# Nanobody design against a TusA family sulfurtransferase

The target was a sulfurtransferase TusA family protein from Desulfobacterales.

Target sequence: MSSNSKLDLTGVISPLCLLKCKSVLTGMKSGHVLEVLLQDSGVVEKLVKIIERSQDQVMESKMEKDLYRICIKKGSKT

Starting nanobody, numbered sequentially along the chain: QVQLVESGGGVVQAGGSLRLSCAASGSNFSGSVAAWYRQAPGNVRRLVAAILPDGDQINYEDSVRGRFTISRDNAENTVSLQMNSLKPEDTAIYYCNVWRYVLSRGEGYDSWGQGTQVTVSS

Modelled complex:
Amino acid sequence: MSSNSKLDLTGVISPLCLLKCKSVLTGMKSGHVLEVLLQDSGVVEKLVKIIERSQDQVMESKMEKDLYRICIKKGSKT
Amino acid sequence: QVQLVESGGGVVQAGGSLRLSCAASGSNFSGSVAAWYRQAPGNVRRLVAAILPDGDQINYEDSVRGRFTISRDNAENTVSLQMNSLKPEDTAIYYCNVWRYVLSRGEGYDSWGQGTQVTVSS
């Protein structure tokens, strides 16, 4: 079973969500996947835009029962 | 585990300055997100400022932007809040917070100080 790193940011205020996600991604190895749980659609929109401008990749973005699950693959730099 | 000890609170006149300090003990402070929160009487605890592990990205509450400065010293395991141009509405208990994500466990961990009182008199 591939093991994704998980980051539950439900209950975390908007500015911290982005900061915490960035801090975790910075420490991850290339090819690894981070699964992020969020409750705020505005934060999800900002996060996706940030990732799309980076070398990382959004693999999945789903909403279930008022929770958002965003899977981000850490990119490679050559 | 990170243990946090706050200092620097006190009573100051409006327009004055205070510097809060938070000493962290334990491993891995340099990999943490550090923050200051405050709680005024009758209100919820609110974020004041947060700083990334390398100090490269900082977030401030709008009401303190330009007056407060968060900084960290990873060699000394400290996070500080320089508070200038203090106003009576800055009166609150100020709390130090450190959040660290442990990749091997897939979990984030919060540590909190006990708080330090800041009182700004007119």

All structures and effects on binding described here were computational predictions, not measurements.

## Round 1: V33W

The substitution was V33W, in CDR1. Predicted outcome: loss of affinity. The valine had only grazed target S23, and with tryptophan the nanobody could not be placed on the target with confidence. The indole probably needed more room than the site offered, and the starting sequence remained the working design.

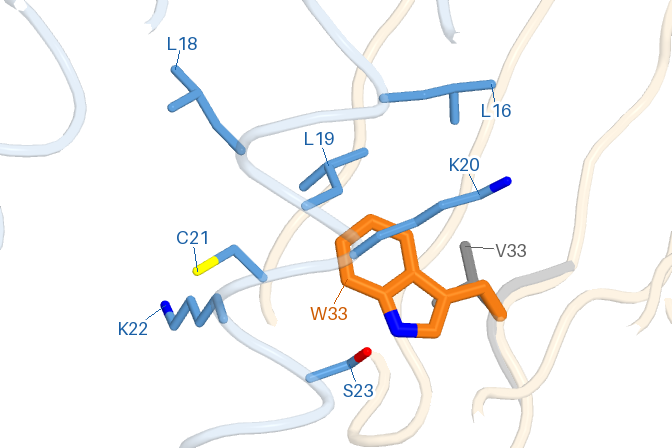
V33W overlaid on the earlier pose near target L19, K20 and S23, with the old side chain gray, the new one orange and target residues blue. Each close-up shows one of several predicted models, with close polar atoms joined by dashes; the text follows the consensus of the predictions, so the two can differ.

## Round 2: A50H

For the binder carrying A50H, in CDR2, predicted association was strongly disfavored relative to the working design. The alanine had lightly touched target L16 and L19, while the variant had no reliable binding pose. A larger, polar ring likely fitted poorly against these leucines, and alanine stayed.

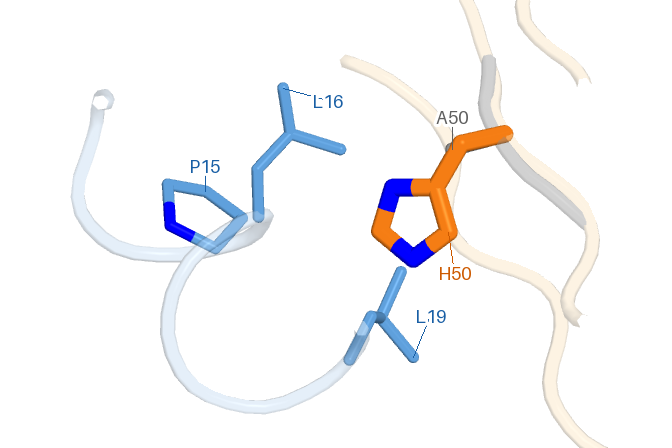
A50H overlaid on the earlier pose, with target P15, L16 and L19.

## Round 3: Y101L

In the Y101L variant, modelled binding was much weaker than in the working design. This CDR3 tyrosine had rested against target K6, L7 and V24 and hydrogen-bonded to the K6 backbone. Leucine gave no dependable pose, plausibly because it offered neither a broad ring nor a hydroxyl. Tyrosine was retained.

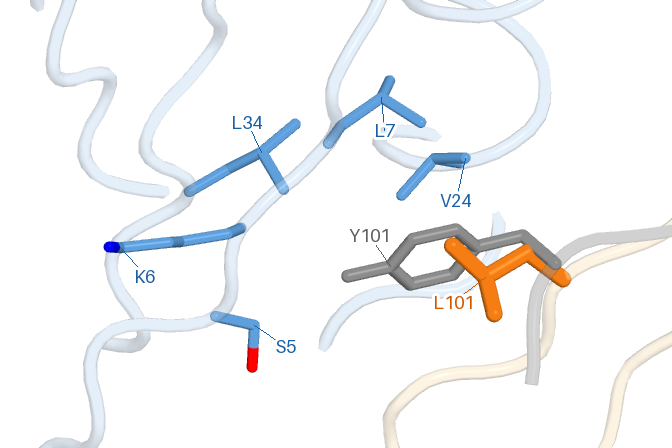
Y101L with target S5, K6, L7, V24 and L34.

## Round 4: Q57L and E107R

Predicted affinity class for Q57L with E107R: improved. In CDR2, Q57 had brushed target L19 and K22, whereas leucine packed against L19, a natural pairing of hydrophobic side chains. CDR3 position 107 made no persistent contact before or after. The contacts pointed toward Q57L, but neither substitution was tested alone, and both entered the working design.

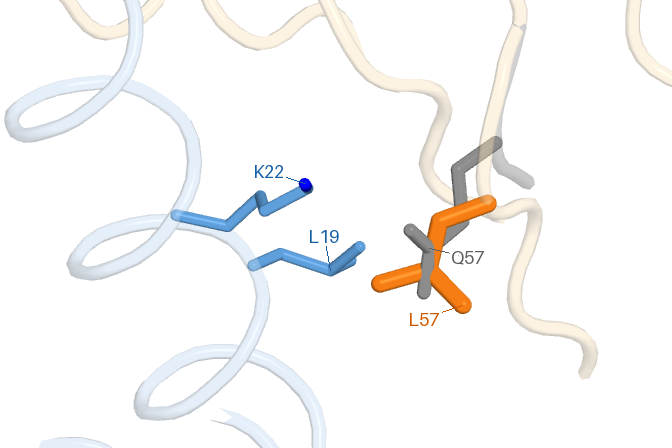
Q57L with target L19 and K22.

## Round 5: A34L

The substitution was A34L, in CDR1. Predicted outcome: loss of affinity. Neither side chain made steady contact with the target, so the contacts did not explain the loss. The substitution was dropped.

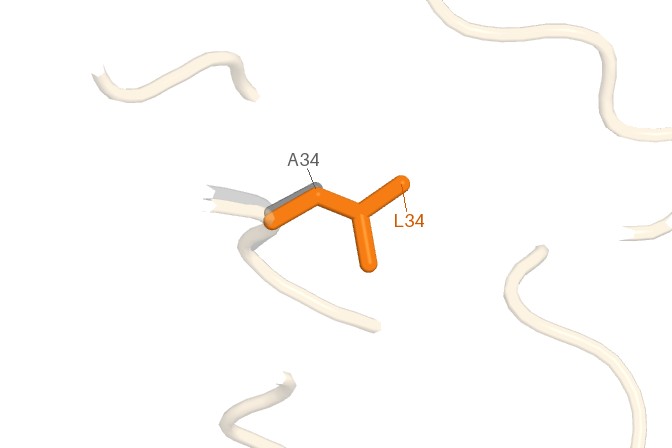
A34L, with no target residue close enough to draw.

## Round 6: L103F

For the binder carrying L103F, in CDR3, predicted association was favored over the working design. Leucine had only skimmed target S5, G27 and M28, while phenylalanine settled against V24, G27 and M28 at the end of a helix. Glycine leaves an open patch on a helix surface, and the flat ring probably covered it while reaching the hydrophobic neighbors. L103F was carried forward.

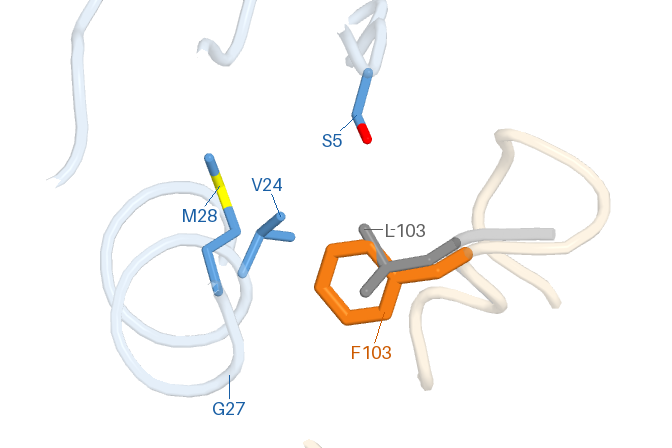
L103F with target S5, V24, G27 and M28.

## Round 7: R105Q

In the R105Q variant, computed binding was about as strong as in the working design. Neither residue at this CDR3 position steadily engaged the target. A salt bridge between binder D56 and target K22 disappeared at no evident cost, suggesting that it was dispensable. Arginine stayed.

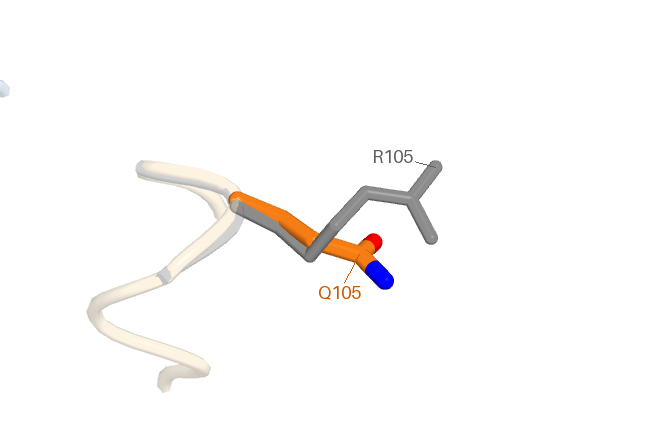
R105Q, with no target residue near enough to show.

## Round 8: V33Q and F103K

Predicted affinity class for V33Q with F103K: compromised. Binder position 33 exchanged packing against target L19 for a hydrogen bond to its backbone. Lysine at 103 gave up the ring's contacts with target V24, G27 and M28 and merely grazed N4 and S5.

Elsewhere, binder N59 gained contact with target L19, and binder G106 and R107 formed a backbone hydrogen bond and a salt bridge, respectively, with target D8. Binder L47, L52 and D56 lost their respective contacts with target I13, L19 and K22. The new polar bonds apparently did not repay the lost hydrophobic packing, although neither substitution could be blamed alone. Both were discarded.

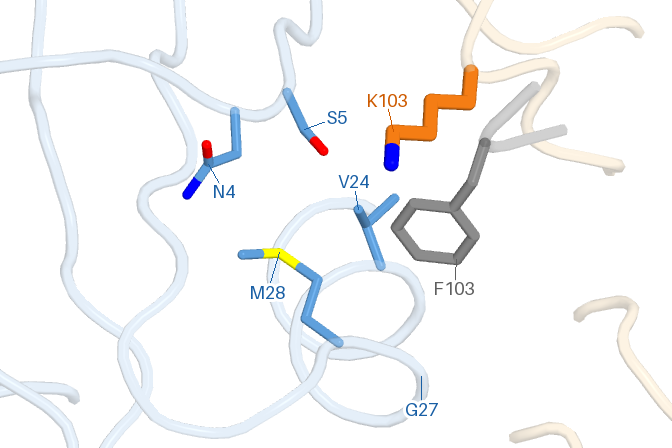
F103K with target N4, S5, V24, G27 and M28.

## Round 9: W99F and Y101F

The substitutions were W99F and Y101F, in CDR3. Predicted outcome: a large loss of affinity. Binder F99 met target L7, K20 and V24, as tryptophan had. Binder F101 kept the tyrosine's packing and added target L34, but lost the hydrogen bond to the target K6 backbone.

Binder G106 gained a backbone hydrogen bond with target K6, and binder D110 a salt bridge with target K20, while binder L52 and D56 parted from target S23 and K22. The smaller ring at 99, the missing hydroxyl at 101, or both may have been responsible. Neither substitution was kept.

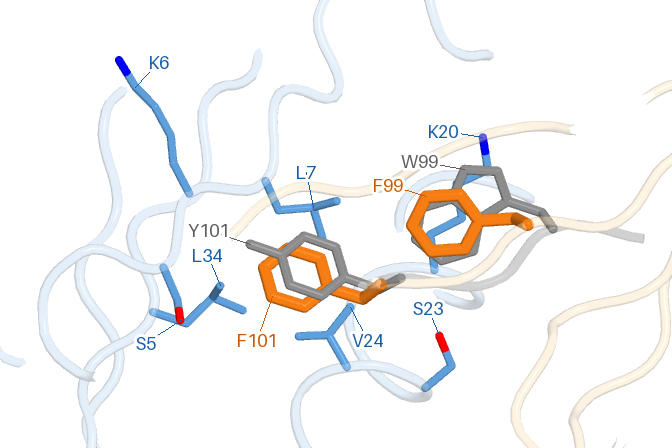
W99F and Y101F with target residues including K6, L7, K20 and V24.

## Round 10: L52S

For the binder carrying L52S, in CDR2, predicted association was favored over the working design. Leucine had lain against target L19, K22 and S23, whereas serine only brushed L19 and K22. However, the binder G31 backbone gained a hydrogen bond to target S23, and binder V33 and L57 gained packing against target K20 and K22, respectively. The smaller residue may have let its neighbors sit closer to the helix. L52S joined the working design.

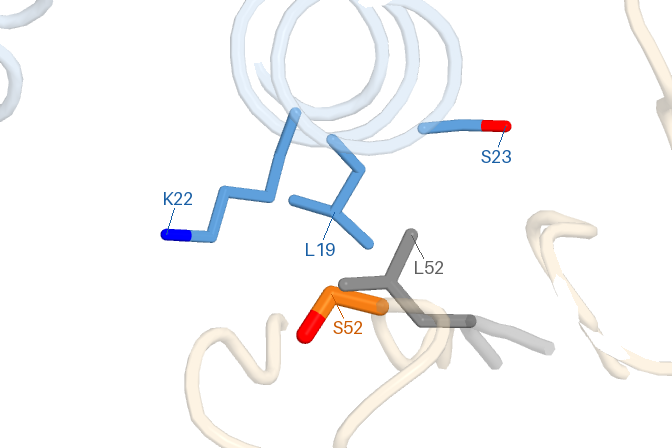
L52S with target L19, K22 and S23.

## Round 11: D54Q and F103G

In the variant with D54Q and F103G, modelled binding was weaker than in the working design. CDR2 position 54 went from no steady contact to a light touch on target T26, and glycine at 103 lost the packing against target V24, G27 and M28. Binder L57 also lost target K22 and I50, and binder W99 lost target S23. Removal of the ring seemed the likelier cause, though it was not isolated. The pair was dropped.

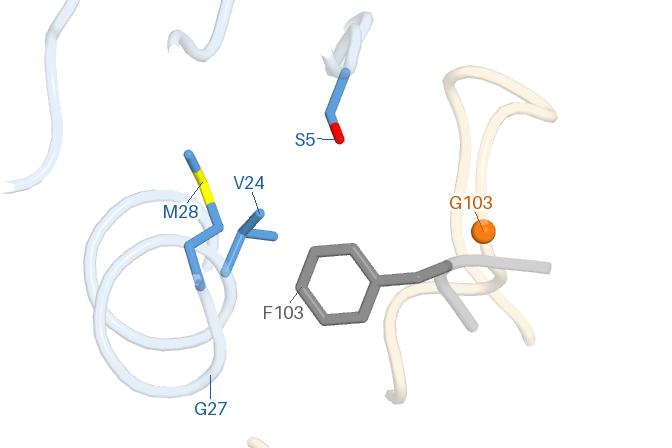
F103G with target S5, V24, G27 and M28.

## Round 12: A34L

Predicted affinity class for A34L, retried after L103F and L52S: essentially unaltered. Again, neither residue held a contact with the target. The difference from round 5 might have reflected the changed background or variability in the prediction. Alanine remained.

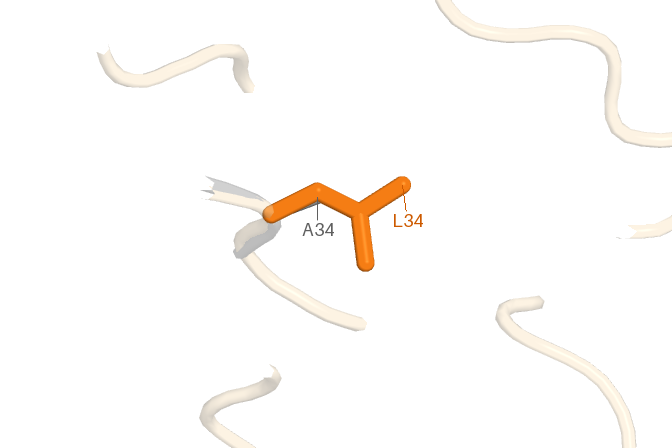
A34L in the later background, with no target residue close enough to draw.

## Round 13: S104R

The substitution was S104R, in CDR3. Predicted outcome: no appreciable change in affinity. Neither serine nor the longer, charged arginine found a steady partner on the target, and serine stayed.

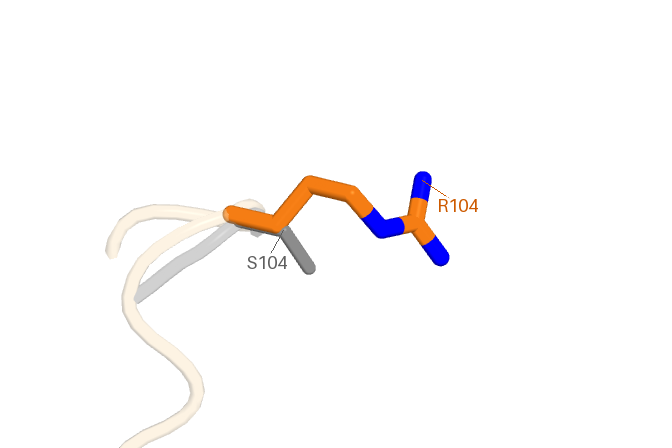
S104R, with no target residue near enough to show.

## Round 14: D54N

For the binder carrying D54N, predicted association was on par with the working design. Neither side chain made lasting contact with the target, and the negative charge appeared to matter little. The substitution was not adopted.

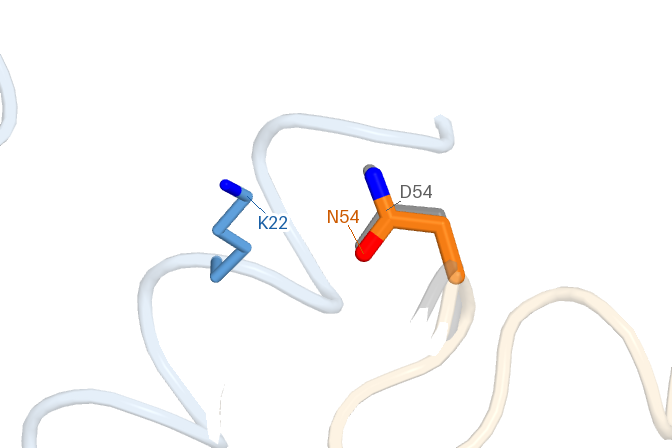
D54N with target K22.

## Round 15: D54L

In the D54L variant, computed binding was about as strong as in the working design. Leucine engaged the target no more than aspartate had, and binder L57 lost its contact with target K22 without a clear penalty. Aspartate was retained.

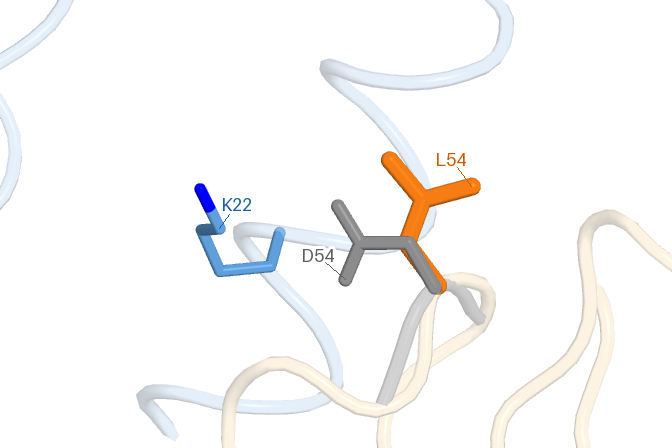
D54L with target K22.

## Round 16: A50S

Predicted affinity class for A50S: essentially unaltered. Serine kept alanine's light contact with target L16 and L19 and also grazed P15. Binder N59 gained a hydrogen bond to the target P15 backbone, while binder L57 lost target I50. Taken with A50H, this suggested that size mattered more than polarity here. The working design did not change.

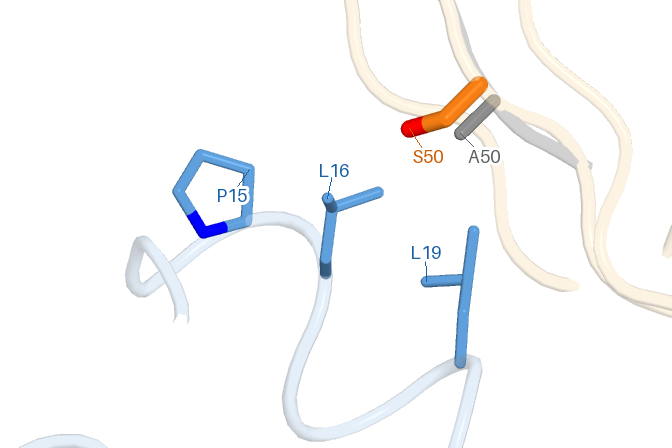
A50S with target P15, L16 and L19.

## Final design

The best design came from round 10 and carried L52S, Q57L, L103F and E107R. It was predicted to bind far better than the starting nanobody, with a confidently modelled interface.

Final sequence: QVQLVESGGGVVQAGGSLRLSCAASGSNFSGSVAAWYRQAPGNVRRLVAAISPDGDLINYEDSVRGRFTISRDNAENTVSLQMNSLKPEDTAIYYCNVWRYVFSRGRGYDSWGQGTQVTVSS

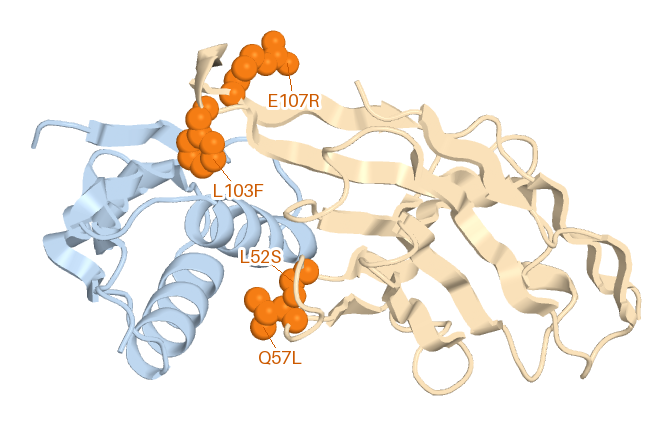
The final complex, with the target pale blue, the binder pale orange and side chains that differ from the start as orange spheres.

## What the predictions favored

The predictions favored three aromatic residues in CDR3: tryptophan at 99 against target L7, K20, S23 and V24, tyrosine at 101 hydrogen-bonded to the target K6 backbone, and phenylalanine at 103 over target G27 and M28. All three converged on target V24. Every variant that replaced any of them lost predicted affinity, though most carried two substitutions.

Aliphatic side chains covered the rest of the hydrophobic surface, with binder V33 on target L19 and K20, framework L47 on target I13 and L16, and binder L57 on target L18, L19, K22 and I50. Small residues suited the binder positions nearby: alanine or serine at 50, and serine at 52.

The changes to avoid were bulky rings at binder positions 33 and 50 and the shrinking or removal of the CDR3 aromatics. Single substitutions at binder positions 34, 54, 104 and 105, which lacked steady target contacts, brought no predicted gain.